Interviewer: The target is a SnoaL-like domain-containing protein from Vibrio, and the design is a 66-residue minibinder.

Target: MELKHLTHAALLAVIEAEHVDEREVERYFASNYQQVADGTVLNLREFKEHLLTLKQLTQSMTVTVVAMAQQDEHVFSRHQVRVEKRTGERSVVEVIAHFQWQAGKIVRCDELSRVIDGDQSDRALASVR

Starting binder: SVMTEEERELEALRRLLLELAEEEGISPKERRFLRKFAEGADDPSEEADREIQEAMEEVFEERRRQ

Predicted structure:
């Protein structure tokens, strides 16, 4: 399976899944994973905490891939996350991301997000812990 | 010559990022990041990766000042 398809599956597993499943996270993300988002660098443990906080704040999140491309062990994406917060408020966050794969797992993601619909303060969801 | 599926996908991604860079509401630093990201998507070198990360950090810095 191409790394772009695995990256899409990883996004579904961490964003769309109703609950954070640590086995699924570790299936796709390396133990030395680093995520750079909103000026913050997270290791794997902190990334799992981030995902847990997102699930506490949201009723649902849905991923739509606008474009995704692969070059060797690099995957690049423009994707949108439709967020329904538990408060009932909705937003759409667009994410520009670069995933680096090594030995069958994601070792690094650098991402920039922007709110394209809804409250601009929802940009902070990209780094919430 | 005939482009592979991977090359077509990279070109489609590049085009969409460059179109985004021209949209209303995109700051000059966000536009620079989008252009660097689009230009570097087919370049696996460490230099290209560093340039993209530096451009991204400029956007983060801009946002912190707001």
């Amino acid at each position: 399976m191409e790394l772009k398809h695995l990256t899409h599956a990883a996004l579904l597993a961490v964003i769309e899944a109703e609950h954070v499943d640590e086995r699924e996270v570790e299936r796709y993300f390396a133990s030395n994973y680093q995520q750079v988002a909103d000026g913050t660098v997270l290791n794997l443990r902190e990334f799992k905490e981030h995902l847990l906080t997102l699930k506490q704040l949201t009723q649902s999140m849905t991923v739509t891939v606008v474009a995704m491309a692969q070059q060797d062990e690099h995957v690049f994406s423009r994707h949108q996350v439709r967020v329904e917060k538990r408060t009932g408020e909705r937003s759409v966050v667009e994410v520009i991301a670069h995933f680096q794969w090594q030995a069958g797992k994601i070792v690094r993601c650098d991402e920039l997000s922007r709110v394209i619909d809804g409250d601009q303060s929802d940009r902070a969801l990209a780094s919430v812990r | 010559s005939v482009m592979t599926e991977e090359e077509r996908e990279l070109e489609a991604l590049r085009r969409l990022l460059l179109e985004l860079a021209e949209e209303e509401g995109i700051s000059p630093k966000e536009r620079r990041f989008l252009r660097k990201f689009a230009e570097g998507a087919d370049d696996p070198s460490e230099e290209a990766d560093r340039e993209i990360q530096e451009a991204m950090e400029e956007v983060f810095e801009e946002r912190r000042r707001q």

Where does the binder sit?

Designer: Its three helices lie across the target's strands, on a nonpolar patch around Phe76, Ile96 and Leu112, with charged residues nearby. Every structure and outcome here is computed, and none is measured in an assay.

Interviewer: What does the swap L17E do in the binder's first helix?

Designer: Leu17 rests on target Ile96. Predicted affinity is lower, so the start remains the running best. The mutant has no reliable pose, plausibly because burying a charge against a nonpolar surface is costly.

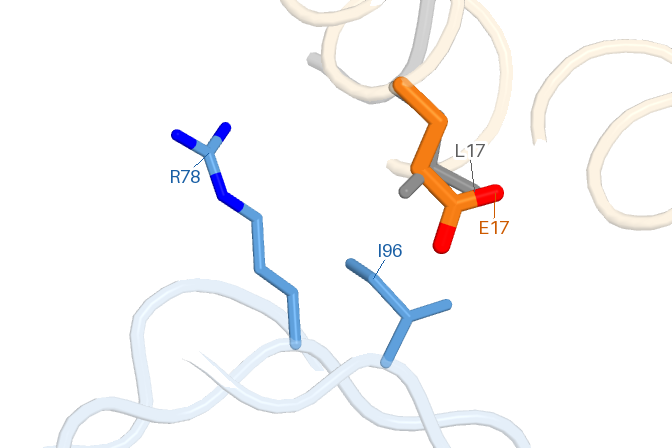
L17E near target Arg78 and Ile96, with the old side chain gray, the new one orange and target residues blue. Throughout, dashed lines are the polar contacts of just the one model drawn; the discussion ignores those that don't recur across predictions.

Interviewer: And I26S with M56S?

Designer: Ile26, in a loop, meets target Arg114, while Met56, in the third helix, covers Asp110, Glu111 and Leu112. The pair is predicted to be neutral and is not kept. Ser26 hydrogen-bonds to Arg114, and Ser56 only grazes the target, so the new bond may offset lost packing.

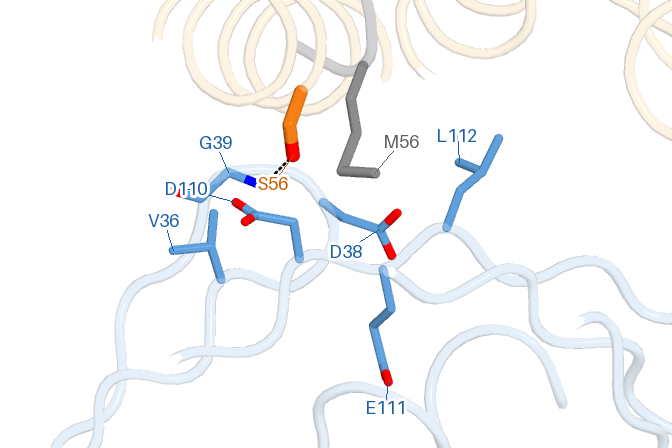
M56S near target Asp110, Glu111 and Leu112.

Interviewer: What about E9D with R64N?

Designer: Glu9 forms a salt bridge with target Lys4, and Arg64 brushes Gly39. This mutant ranks higher and becomes the running best. Asp9 keeps the bridge and adds contact with target Ala69, while Asn64 has no lasting partner. The shorter acid may fit better, though either swap could contribute.

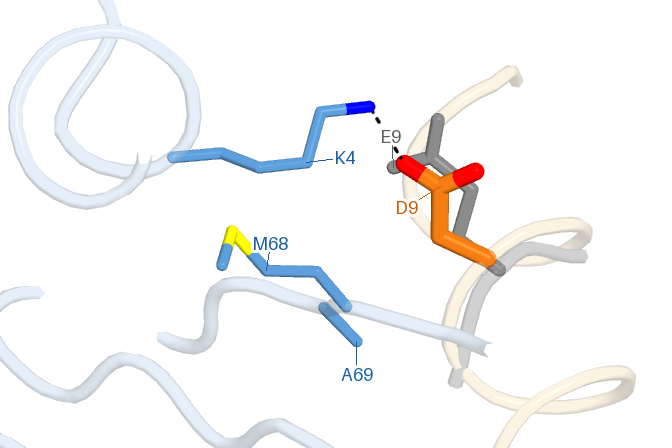
E9D near target Lys4 and Ala69.

Interviewer: How does L13K with D49N fare?

Designer: Leu13 lies against target Ala67, Ala69, Phe76 and Ser77; Asp49 skims His74, His98 and Gln100. Predicted affinity is far lower, and no dependable pose emerges. I suspect lysine's charge in a largely nonpolar spot, but that swap is not isolated.

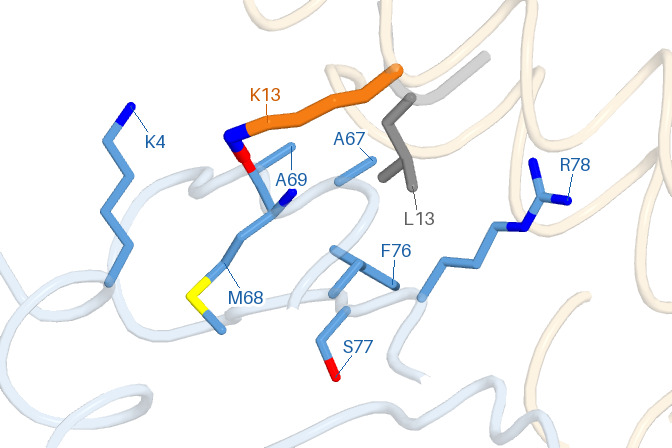
L13K among target Ala67, Ala69, Phe76 and Ser77.

Interviewer: What happens with F37A, in the second helix?

Designer: Phe37 spans target Phe76, Ile96, Ala97 and His98. The swap is predicted to be strongly deleterious. The binder's placement becomes uncertain, probably because a methyl group cannot fill the space the ring leaves.

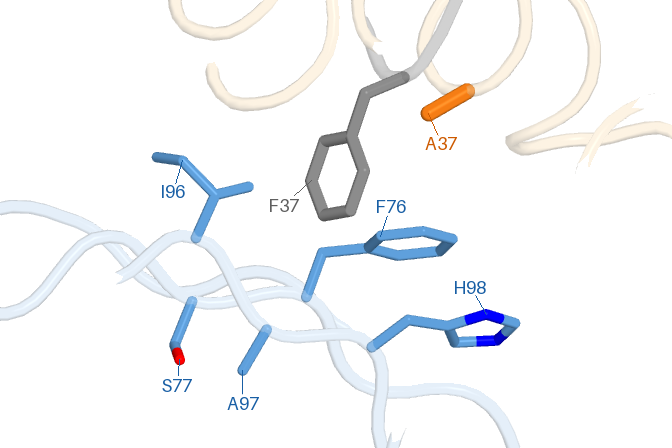
F37A facing target Phe76, Ile96, Ala97 and His98.

Interviewer: And L17W?

Designer: Leu17 still touches target Ile96 in the running best. With tryptophan, the design ranks far lower and has no trustworthy pose. Taken with glutamate, this suggests that both size and polarity matter here.

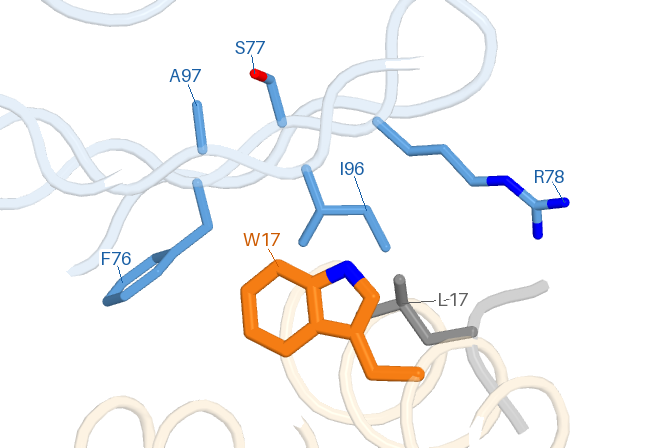
L17W near target Phe76, Arg78 and Ile96.

Interviewer: What does L10R do?

Designer: Leu10 sits on target Ala69. The mutant is predicted to bind much more tightly and is the new running best. Arg10 keeps that contact and reaches target Gln71 with a hydrogen bond. Its long stem likely stands in for leucine while its tip serves a polar neighbour.

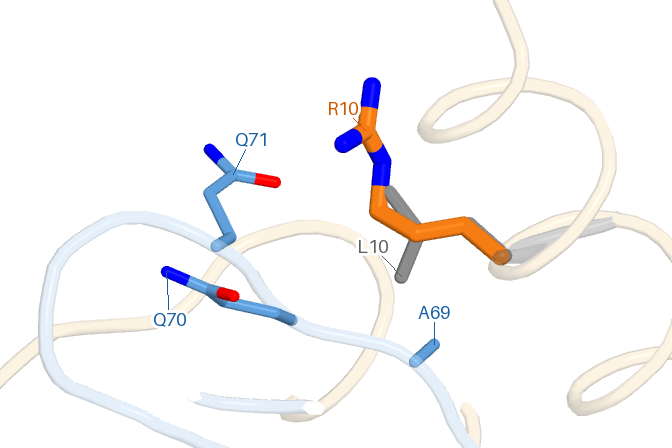
L10R beside target Ala69, Gln70 and Gln71.

Interviewer: And next door, D9L?

Designer: Asp9 touches target Ala69 and pairs with Lys4. Predicted affinity is much lower with leucine, and the pose is unresolved. Both acids at this position make the salt bridge, so losing it is the likely cost.

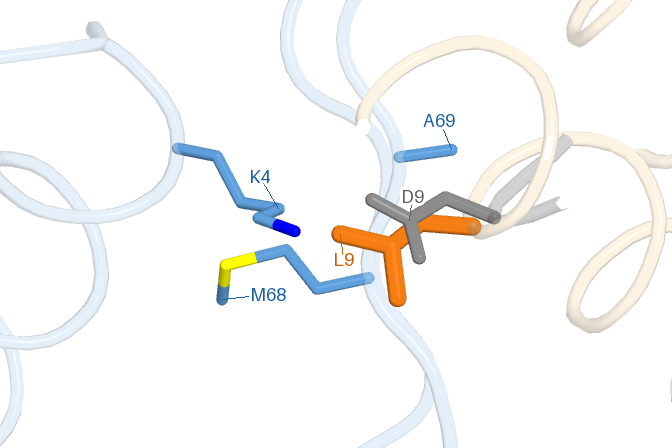
D9L, laid onto the earlier design's pose, near target Lys4 and Ala69.

Interviewer: What about F37L?

Designer: The Phe37 ring contacts target Phe76, Ile96, Ala97 and His98. This mutant ranks far lower. Leucine reaches only Phe76 and Ile96, and some contacts shift elsewhere. As with alanine, being nonpolar seems insufficient without the ring's breadth.

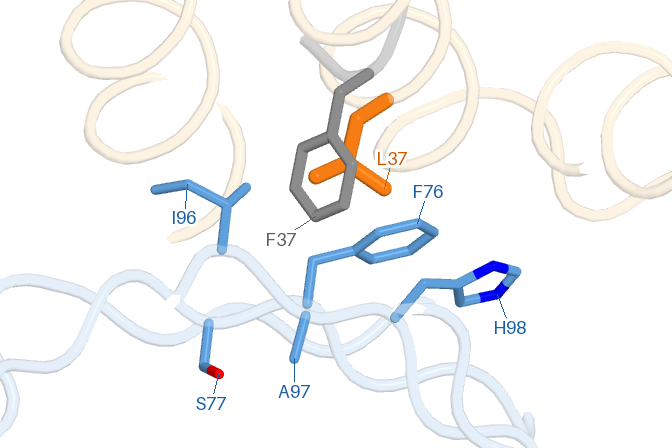
F37L facing target Phe76, Ile96, Ala97 and His98.

Interviewer: How do R10L, F60W and R63Q do together?

Designer: Arg10 engages target Ala69 and Gln71, and Phe60 covers Asp38, Gly39 and Leu112. Arg63 bridges to target Asp38, bonds to the Ser113 backbone and lies against Leu112 and Arg123. The trio is predicted to bind much more weakly. Leu10 loses Gln71, Trp60 trades Leu112 for target Ala37, and Gln63 holds only Arg123. Undoing L10R probably hurts, but the shares are unknown.

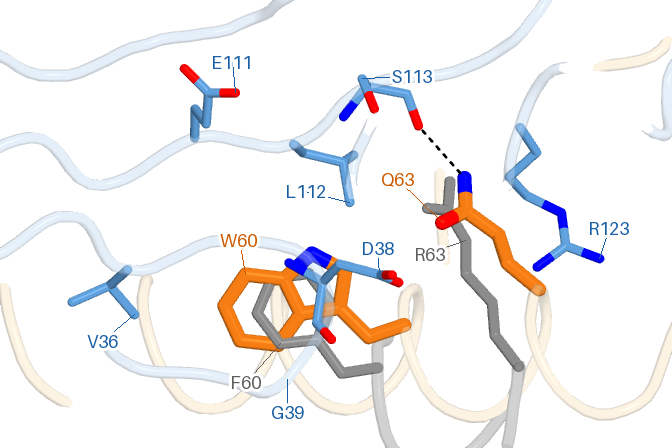
F60W and R63Q near target Asp38, Leu112, Ser113 and Arg123.

Interviewer: And F60L alone?

Designer: Phe60 lies over target Asp38, Gly39 and Leu112. Predicted affinity is far lower, so the running best stands. Leucine keeps Asp38 and Leu112 but misses Gly39, perhaps because a flat ring covers that loop better.

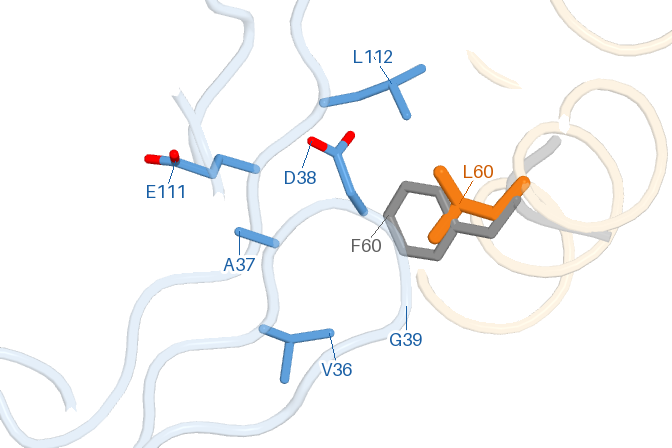
F60L near target Asp38, Gly39 and Leu112.

Interviewer: What comes of L16S?

Designer: Leu16 touches target Val66 and has a backbone hydrogen bond with Arg78. The swap is predicted to be beneficial and is carried forward. Serine gives up Val66 but adds another hydrogen bond to Arg78, suggesting that a small polar group suits this spot.

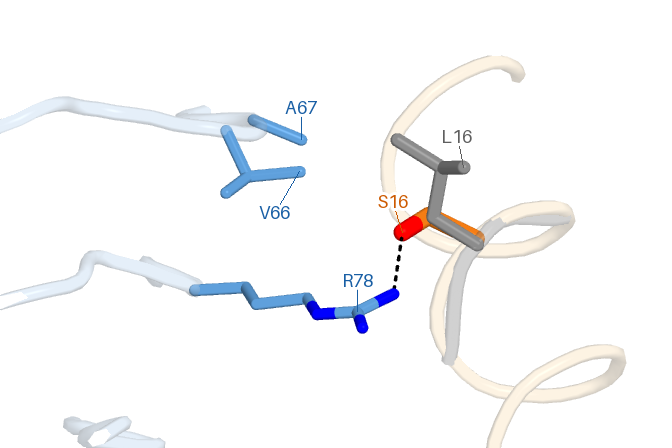
L16S beside target Val66 and Arg78.

Interviewer: And L13F with D42G?

Designer: Leu13 meets target Ala67, Ala69 and Phe76, while Asp42 hardly reaches Gln71. The mutant ranks lower. Phe13 adds target Ser77 and Arg78, and Gly42 makes no stable contact, so the contacts don't explain it. The ring may crowd the site, or glycine may loosen the second helix.

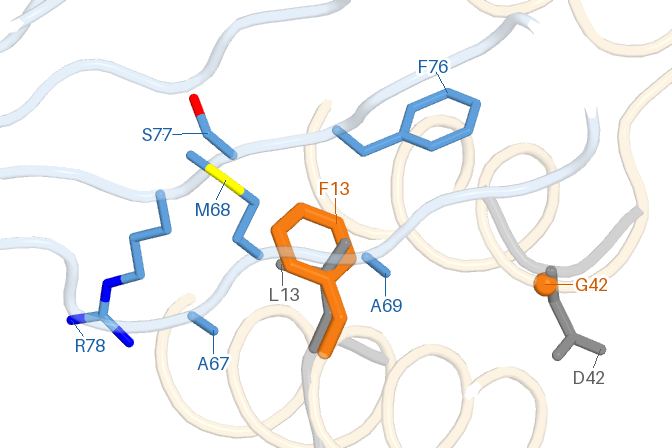
L13F and D42G, with target Ala67, Ala69, Phe76 and Arg78.

Interviewer: What about M56K, F60L and N64R?

Designer: Met56 lies on target Asp110 and Glu111, Phe60 on Asp38, Gly39 and Leu112, and Asn64 has no regular partner. Predicted affinity is higher, and all three enter the running best. Lys56 forms a salt bridge with Asp110 and touches Leu112, and binder Gln53 gains a hydrogen bond to Asp110. Leu60 again misses Gly39, and Arg64 stays free. Since F60L alone ranks far lower, the bonds to Asp110 may compensate, though no mutant isolates M56K.

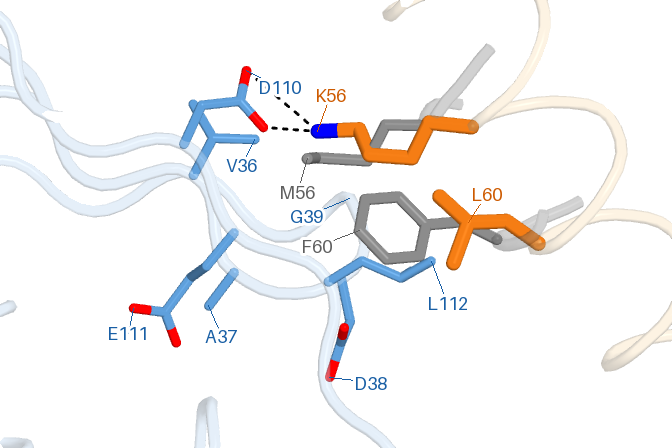
F60L and M56K near target Asp38, Asp110 and Leu112.

Interviewer: How does F37R with R63K compare?

Designer: Phe37 covers the target's Phe76, Ile96, Ala97 and His98; Arg63 bonds to Asp38 and Ser113 beside Arg123. The pair is predicted to be deleterious. Arg37 retains only His98, and Lys63 loses both bonds while staying near Arg123's like charge. Either loss could account for it.

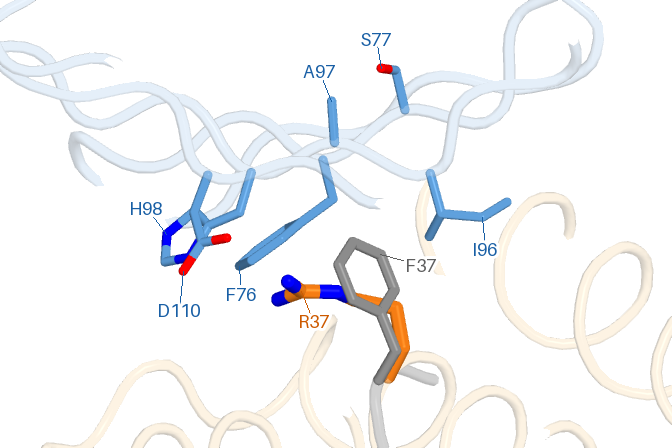
F37R facing target Phe76, Ile96 and His98.

Interviewer: And R10Q, L17Q and R63D?

Designer: Arg10 touches target Ala69 and bonds to Gln71 and the Gln70 backbone. Leu17 meets target Ile96, and Arg63 meets Asp38, Ser113 and Arg123. This mutant is predicted to bind more weakly. Gln10 keeps only the Gln71 bond, Gln17 still touches Ile96, and Asp63 pairs with Arg123. That new salt bridge apparently cannot repay the combined losses.

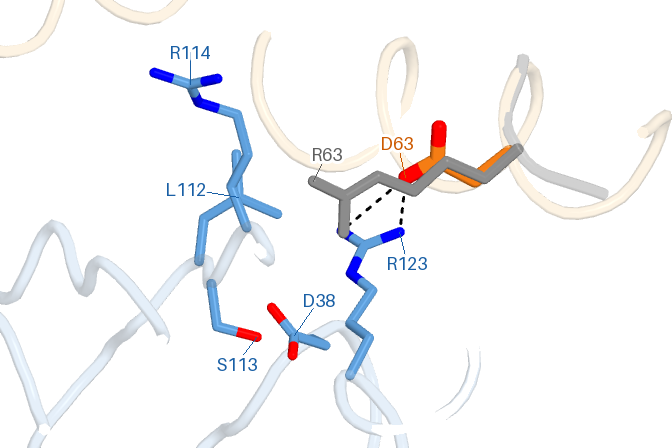
R63D near target Asp38, Ser113 and Arg123.

Interviewer: What of A41T, K56F and R63Y?

Designer: Ala41 touches target Phe76, Lys56 pairs with Asp110, and Arg63 bonds to Asp38 and Ser113. The combination ranks lower. Thr41 keeps Phe76, Phe56 rests on target Glu111 and Leu112, and Tyr63 on Leu112 and Arg123. Aromatic packing seems a poor substitute for the salt bridges.

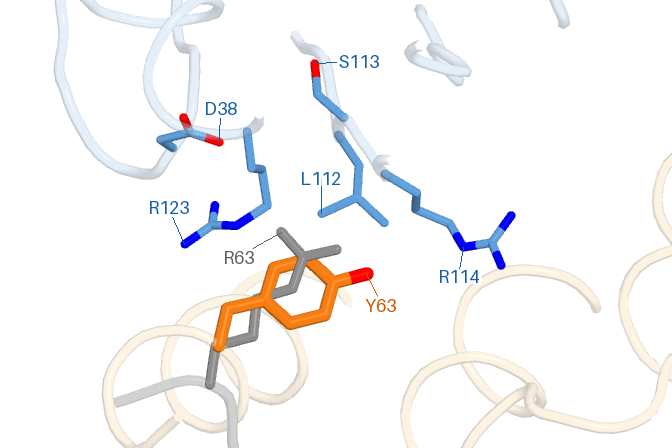
R63Y near target Asp38, Leu112 and Arg123.

Interviewer: And E5L with K56F?

Designer: Glu5 contacts target Met1, and Lys56 meets Asp110 and Leu112. Predicted affinity is lower. Leu5 has no persistent contact, while Phe56 touches target Asp38, Glu111 and Leu112, and binder Leu60 loses Leu112. Both mutants with Phe56 lack the Asp110 bridge, a plausible but unproven common cause.

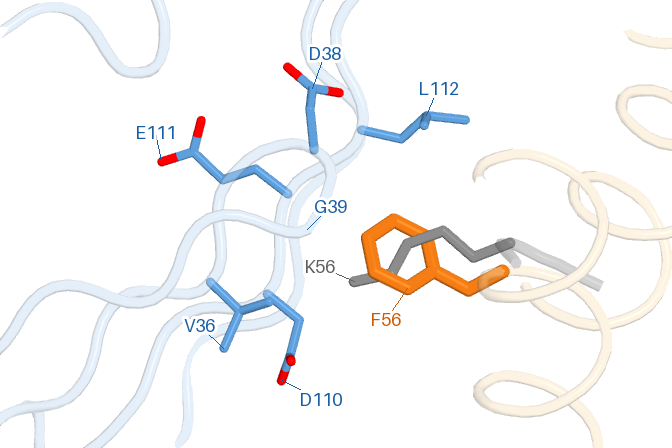
K56F near target Asp38, Asp110, Glu111 and Leu112.

Interviewer: Which design ranks highest overall?

Designer: The one carrying E9D, L10R, L16S, M56K and F60L, with position 64 back at arginine. It is predicted to bind far more tightly than the start, and its interface is modelled with confidence.

Final binder: SVMTEEERDREALRRSLLELAEEEGISPKERRFLRKFAEGADDPSEEADREIQEAKEEVLEERRRQ

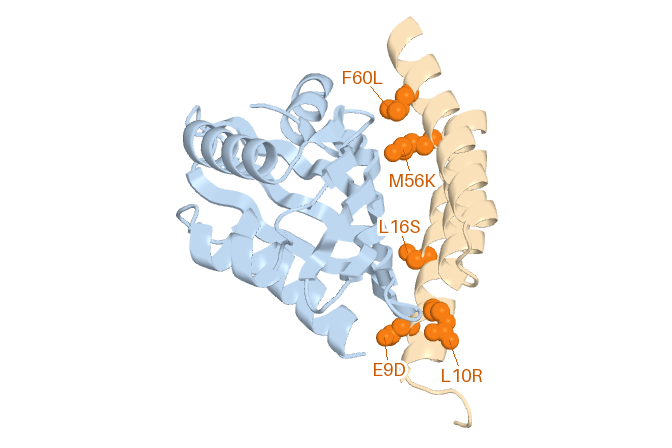
The whole final complex, with the target pale blue, the binder pale orange and side chains that differ from the start as orange spheres.

Interviewer: So what does this target want from a binder?

Designer: The predictions favor a closely fitted nonpolar centre: the binder's Phe37 ring across target Phe76, Ile96 and His98, with leucines at binder positions 13 and 17. Around it they favor matched polar partners, namely an acid at 9 for target Lys4, arginine at 10 for Gln71 and serine at 16 for Arg78. Combined swaps also point to lysine at 56 for target Asp110 and arginine at 63 for Asp38 and Ser113. At binder position 60, the direct comparison favors phenylalanine, even though the best design carries leucine.

They argue against shrinking Phe37, putting charge in the centre, enlarging the central leucines, or trading salt bridges for nonpolar bulk.